Substitutions in a nanobody designed against a Prevotella corporis protein

The target is an sce7725 family protein from Prevotella corporis, possibly a single domain of it: MYYPLLRGRQFELLALRGLSDDARYRQFVIPIIEPVRLDLKSLQLANDKFAECDCHSYLIVNPSVGEIADDDSPQLISDFLHNPAEKGLAFRPAFLCDEWLLENKGQLKSFNNALLVCMNVNSTSKCKFT

The starting nanobody, numbered sequentially like the target, is: QVQLQESGGGLVQAGGSLRLSCAVSGITVSDAYMYWYRQAPGKQRELVAIIYSKGNIKYADSAKGRFTISRDNTKNTVYLQMDNLKPEDTAVYYCNAFKYSNDYWGQGTQVTVSS

Backbone model:
Amino acid sequence: MYYPLLRGRQFELLALRGLSDDARYRQFVIPIIEPVRLDLKSLQLANDKFAECDCHSYLIVNPSVGEIADDDSPQLISDFLHNPAEKGLAFRPAFLCDEWLLENKGQLKSFNNALLVCMNVNSTSKCKFT
Amino acid sequence: QVQLQESGGGLVQAGGSLRLSCAVSGITVSDAYMYWYRQAPGKQRELVAIIYSKGNIKYADSAKGRFTISRDNTKNTVYLQMDNLKPEDTAVYYCNAFKYSNDYWGQGTQVTVSS
């Protein structure tokens, strides 16, 4: 099972929506998406496509880069994840293991099955599921 | 039928203020992501401000400190207060609603800032 870490730009999300029709992609790939844009339209479109085809993906709640990375954006993305679209929620929560998470463990506890994403200088490390 | 109607545009001198309104019918503004965009002649449409369904607000860098987005849920209306206007703010301003992957646009209102 592959867990590629991707930035949630329009072209990446559009590509993932296209790949979601491929049964081999759905079977072997679960992307971890870091939102980077203030505009959440592309994320909503991706969610609705993934919900329709039972595709699994993670959305990072505490993004570290892009237009959206600021102190109140984790609450914004958490609200997006707690307020499912008409077709249901396909995104599962993920959290970067960083200083924000250490200071905001309560936000982590608001989710039942969050993925922790830990990065290191040599490679991406898996973190324990909560 | 979802309809968005902008109003409040016009001609104003630099340093002046305008308040744009977007009256919405067919959806509830607190259930949608509400946007202001603008498009100057010969330029691409650009984001100005967002008010998300839960009330969180974000601004593009060009709008920070001068523009204020707000909404009145009882009137189902979104506003853009524009202060200290500059000639560079001259554009057609569009109200936009996004809900359940549906994109709804108003026809726009012209704002012209004279030097």

All structures and outcomes here reflect a computer model's assessment of the interface, and none is a laboratory measurement.

The first trial makes the substitution p.Asn102Leu in the nanobody's CDR3 loop, where the asparagine has no lasting contact with the target. Predicted binding is essentially unchanged. Leucine finds no steady partner either, which probably explains the indifference, and the starting sequence remains the working design.

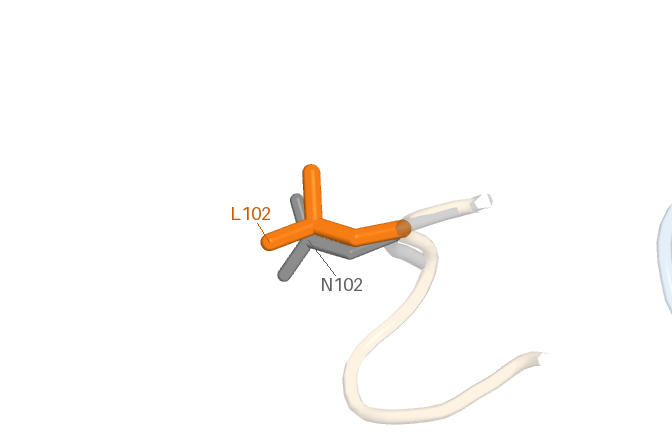
In p.Asn102Leu, the old side chain is gray and the new one orange; target residues, blue in other close-ups, are too distant to be drawn. In every panel, a dashed line is a polar contact in that particular model; the description keeps to bonds found in a majority of the models.

The second trial is p.Tyr52Lys+p.Ser101Asp. In CDR2, Tyr52 hydrogen-bonds to the backbone of target Leu38 and rests against Leu40 and Leu76. In CDR3, Ser101 touches target Leu45 and hydrogen-bonds to Asp48 and the Gln44 backbone. The pair comes out far behind in the prediction, with no reliable binding arrangement. Placing a charge among leucines and an acid beside target Asp48 could each be costly, but their effects cannot be separated.

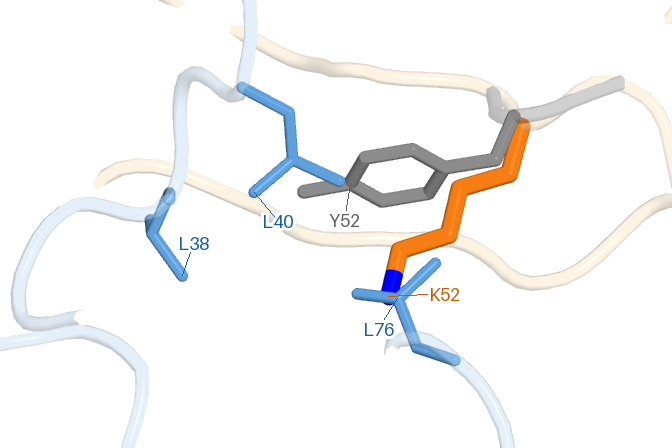
The substitution p.Tyr52Lys is overlaid on the earlier pose, with target Leu38, Leu40 and Leu76.

Next, p.Lys58Arg+p.Ser101Tyr alters the same serine together with CDR2 Lys58, which forms salt bridges with target Asp70 and Asp72, hydrogen-bonds to Ser73 and lies against Leu38. The combination is predicted to be harmful, and its placement on the target is uncertain. Arginine preserves the charge, so its broader tip or the bulk of the new tyrosine may be responsible.

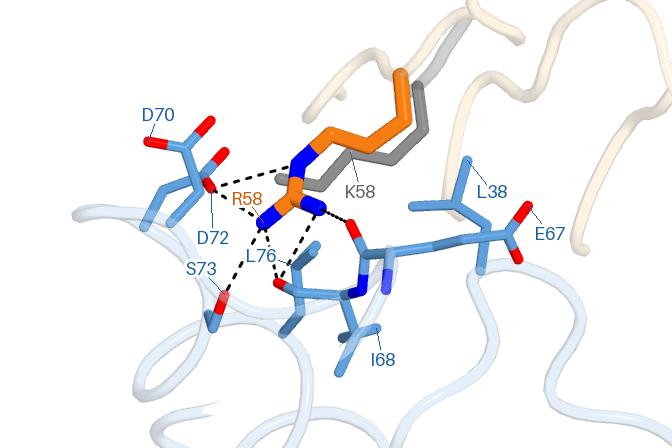
The substitution p.Lys58Arg is shown with target residues including Leu38, Asp70, Asp72 and Ser73.

In CDR3, p.Asp103Tyr replaces an aspartate that forms a salt bridge with target Lys41. Predicted binding is greatly reduced, and no dependable pose emerges. A large, uncharged ring may be a poor neighbour for the lysine in this polar part of the interface.

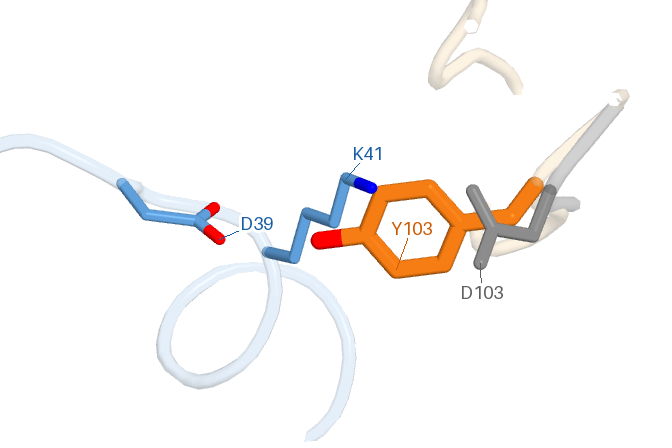
The substitution p.Asp103Tyr is overlaid on the earlier pose, with target Asp39 and Lys41.

The fifth trial, p.Tyr33Leu, concerns a CDR1 ring that lies against target Leu40 and Phe80. The substitution is predicted to destabilize the complex. Leucine keeps no steady contact, although the nanobody's Lys58 now touches target Leu76. Hydrophobicity alone seems insufficient at position 33, where the reach of the ring probably matters.

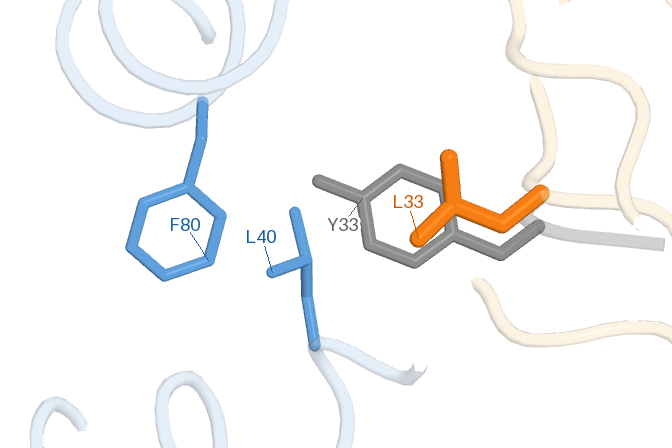
The substitution p.Tyr33Leu is shown with target Leu40 and Phe80.

With p.Lys58Ala+p.Ser101Gly, two polar side chains are trimmed: the lysine that engages target Asp70, Asp72, Ser73 and Leu38, and the serine that meets Gln44, Leu45 and Asp48. This variant comes out behind in the prediction. Ala58 retains only target Leu38, Gly101 merely grazes Gln44 and Leu45, and the nanobody's Asn56 leaves target Leu76. The lost salt bridges and hydrogen bonds are a plausible cause, though neither substitution can be singled out.

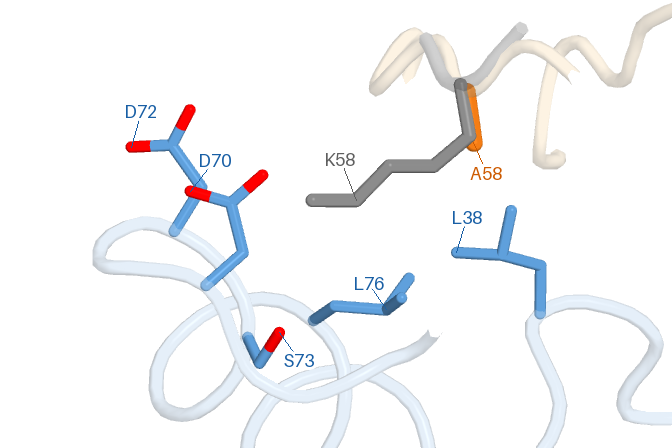
The substitution p.Lys58Ala is shown with target Leu38, Asp70, Asp72, Ser73 and Leu76.

The seventh trial, p.Asp103Ile, returns to the aspartate paired with target Lys41. It is predicted to be very harmful, leaving the nanobody without a well-defined position. Since tyrosine and isoleucine differ in shape yet fare alike, the shared problem may be the exchange of a small acid for a larger, hydrophobic group near the lysine.

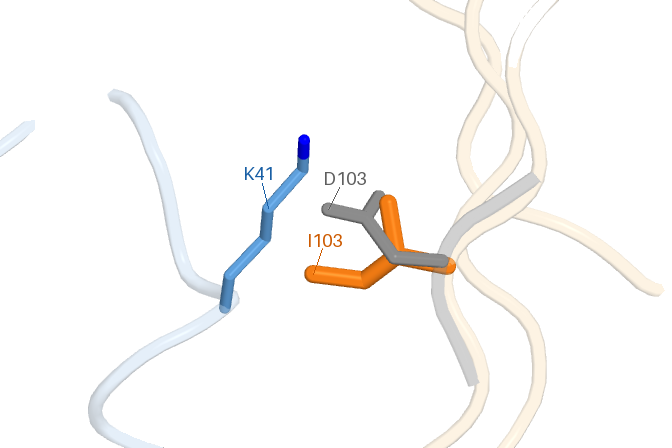
The substitution p.Asp103Ile is overlaid on the earlier pose, with target Lys41.

In p.Tyr35Gly+p.Ser53Ala, the first substitution removes a CDR1 tyrosine that hydrogen-bonds to target Asp39 and presses against Asp39 and Lys41. The second alters a CDR2 serine that only brushes target Asn83. Together they are predicted to destabilize the complex severely, and the model settles on no trustworthy arrangement. The gap left by the ring is the likelier cause, but neither change is tested alone.

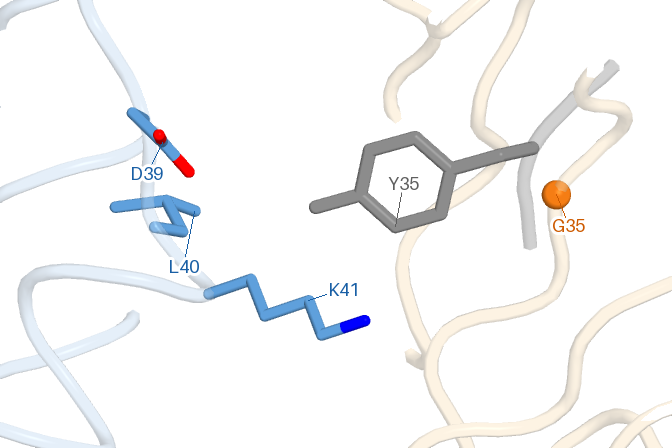
The substitution p.Tyr35Gly is shown with target Asp39, Leu40 and Lys41.

The ninth trial is p.Ile50Arg, at a CDR2 position that makes a nonpolar contact with target Leu38. Predicted binding is sharply reduced, with no credible pose. A long, charged side chain probably fits badly against this leucine, which the nanobody's Leu47 and Lys58 also surround.

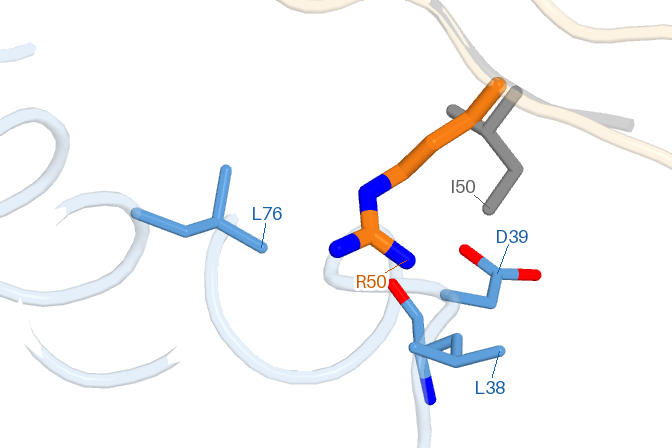
The substitution p.Ile50Arg is shown with target Leu38, Asp39 and Leu76.

The trial p.Ser53Asp+p.Phe98Asn changes the serine at the edge of target Asn83 and a CDR3 phenylalanine lying against target Lys41 and Gln44. The pair comes out ahead in the prediction and becomes the working design. Asp53 hydrogen-bonds to target Asn83, while Asn98 stays against Lys41. Elsewhere in the nanobody, Tyr33 gains contact with target Gln44 and Ile50 with Asp39, Tyr35 trades its hydrogen bond to Asp39 for one to the Leu40 backbone, and Ser101 loses its bond to Asp48. The added hydrogen bond and a smaller, polar residue among polar neighbours could both help, so the credit belongs to the pair.

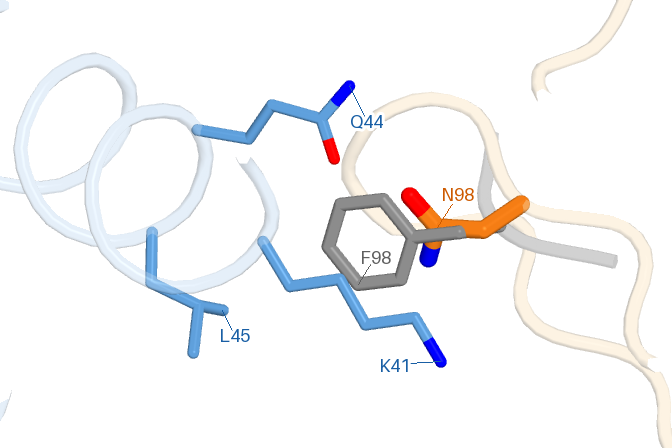
The substitution p.Phe98Asn is shown with target Lys41, Gln44 and Leu45.

On this background, p.Lys58His replaces the lysine that still bridges target Asp70 and Asp72 and contacts Ser73 and Leu38. The change is predicted to be strongly harmful, and the binding arrangement becomes uncertain. Histidine is shorter and mostly uncharged at neutral pH, so it probably cannot satisfy both aspartates. Taken cautiously with the paired arginine and alanine trials, this suggests that lysine's shape and charge suit the site.

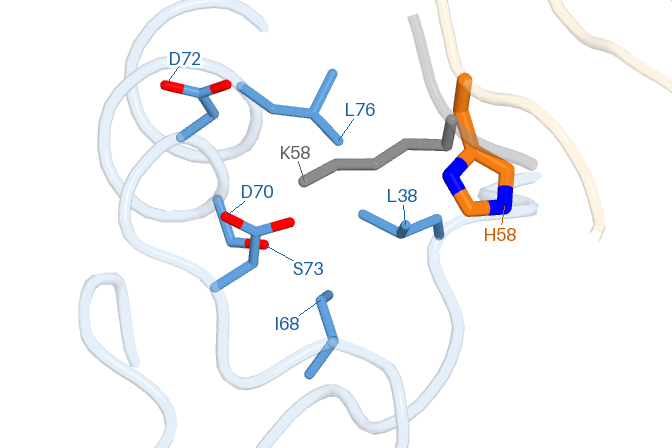
The substitution p.Lys58His is shown with target residues including Leu38, Asp70, Asp72 and Ser73.

The twelfth trial, p.Tyr100Lys+p.Ser101Phe, alters adjacent CDR3 residues. Tyr100 makes a backbone hydrogen bond to target Gln44 and spreads over Gln44, Asn47, Asp48 and Ala85, whereas Ser101 now only skims target Asp48 and Glu86. The variant falls far behind in the prediction and has no reliable pose. Either the loss of a broad ring at position 100 or the arrival of one at 101 could disturb the loop.

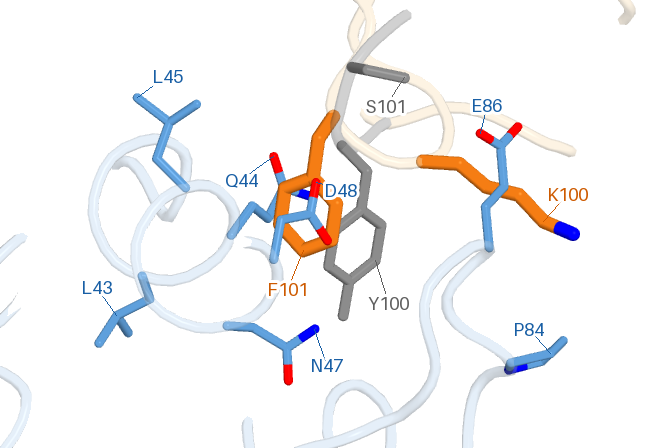
The pair p.Tyr100Lys+p.Ser101Phe is overlaid on the earlier pose, with target residues including Gln44, Asn47, Asp48 and Glu86.

Also in CDR3, p.Lys99Tyr exchanges a lysine that has only a glancing contact with target Gln44. Predicted binding is much reduced, and the nanobody cannot be placed with assurance. So slight an original contact does not explain the size of the effect.

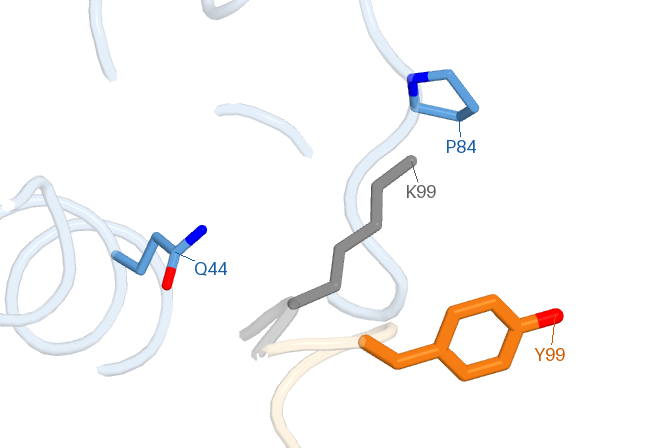
The substitution p.Lys99Tyr is overlaid on the earlier pose, with target Gln44 and Pro84.

The fourteenth trial tests p.Ser101Phe alone, at the serine bordering target Asp48 and Glu86. It is predicted to destabilize the complex greatly. The ring does reach target Leu45, Asp48 and Lys87, but the nanobody's Tyr35 loses its bond to the Leu40 backbone, Ile50 leaves Asp39 and Asn56 leaves Leu76. The bulky group seems to gain local contacts by displacing the rest of the interface. It could account for the twelfth trial's result, leaving the effect of p.Tyr100Lys unresolved.

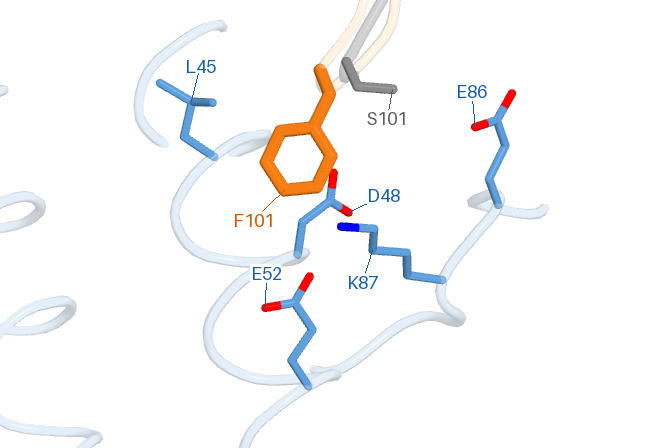
The substitution p.Ser101Phe is shown with target Leu45, Asp48, Glu52, Glu86 and Lys87.

With p.Asn102Met, the change falls on a CDR3 asparagine that in the working design hydrogen-bonds to target Glu86. Predicted binding is improved, and the substitution is carried forward. Methionine itself has no steady contact, but the nanobody's Tyr33 and Lys99 now engage target Asn83, and Asn56 hydrogen-bonds to target Asp72. The salt bridge from Asp103 to target Lys41 disappears, so it seems dispensable here. The benefit is presumably indirect, and the contacts do not reveal why methionine helps when leucine, on the earlier background, did not.

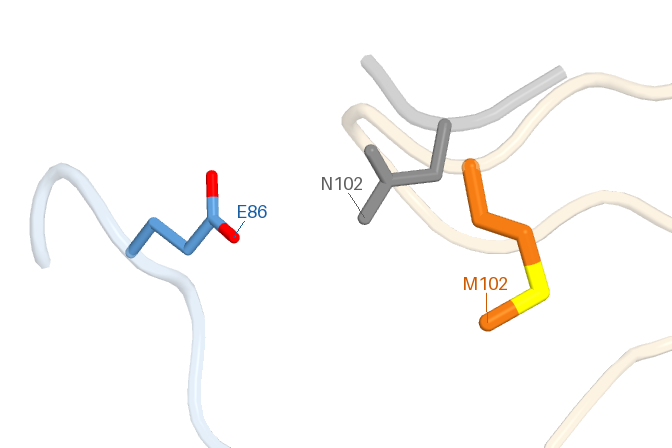
The substitution p.Asn102Met is shown with target Glu86.

The substitution p.Tyr52Ala removes the CDR2 ring that lies on target Leu40 and Leu76 and hydrogen-bonds to the Leu38 backbone. It is predicted to be harmful and is not retained. Alanine scarcely reaches target Leu76. The nanobody's Lys54, Asn56 and Lys58 find new partners in target Asn83, Asp79 and Leu76, respectively, but Asn56 and Lys58 both lose Asp72, and Ile50 loses Asp39. As the earlier lysine variant also suggests, this leucine patch appears to need a ring that covers it and bonds to the adjoining backbone.

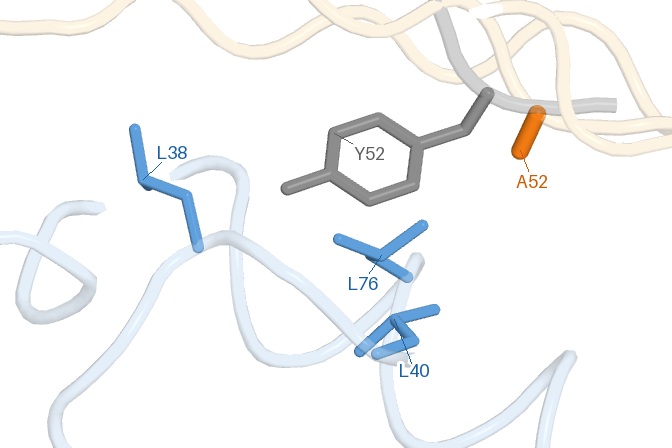
The substitution p.Tyr52Ala is shown with target Leu38, Leu40 and Leu76.

The best design overall carries p.Ser53Asp+p.Phe98Asn+p.Asn102Met and comes out far ahead of the start in the prediction, although its modelled interface is only moderately certain. Its sequence is: QVQLQESGGGLVQAGGSLRLSCAVSGITVSDAYMYWYRQAPGKQRELVAIIYDKGNIKYADSAKGRFTISRDNTKNTVYLQMDNLKPEDTAVYYCNANKYSMDYWGQGTQVTVSS

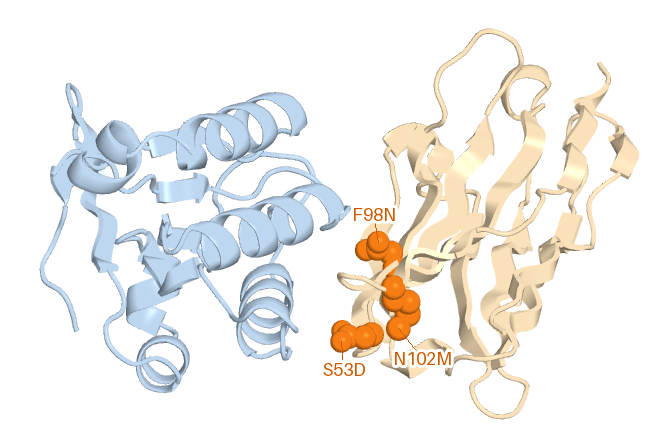
The final complex shows the target in pale blue and the nanobody in pale orange, with side chains that differ from the start as orange spheres.

For this target, the predictions favor a nanobody that covers the Leu38, Leu40 and Leu76 patch with tyrosines at its own positions 33 and 52 and a nonpolar isoleucine at 50. They favor lysine at 58 facing target Asp70 and Asp72 and, on less direct evidence, tyrosines at 35 against target Asp39 and Lys41 and at 100 along the Gln44 helix. Polar Asp53 and Asn98, supported only as a pair, meet target Asn83 and Lys41. A small polar serine suits 101, and methionine is favored at 102 despite its lack of steady contact. The predictions argue against shrinking the contacting tyrosines, putting a charge among the target's leucines, replacing Lys58, or introducing bulky hydrophobic or aromatic side chains at nanobody positions 99, 101 and 103.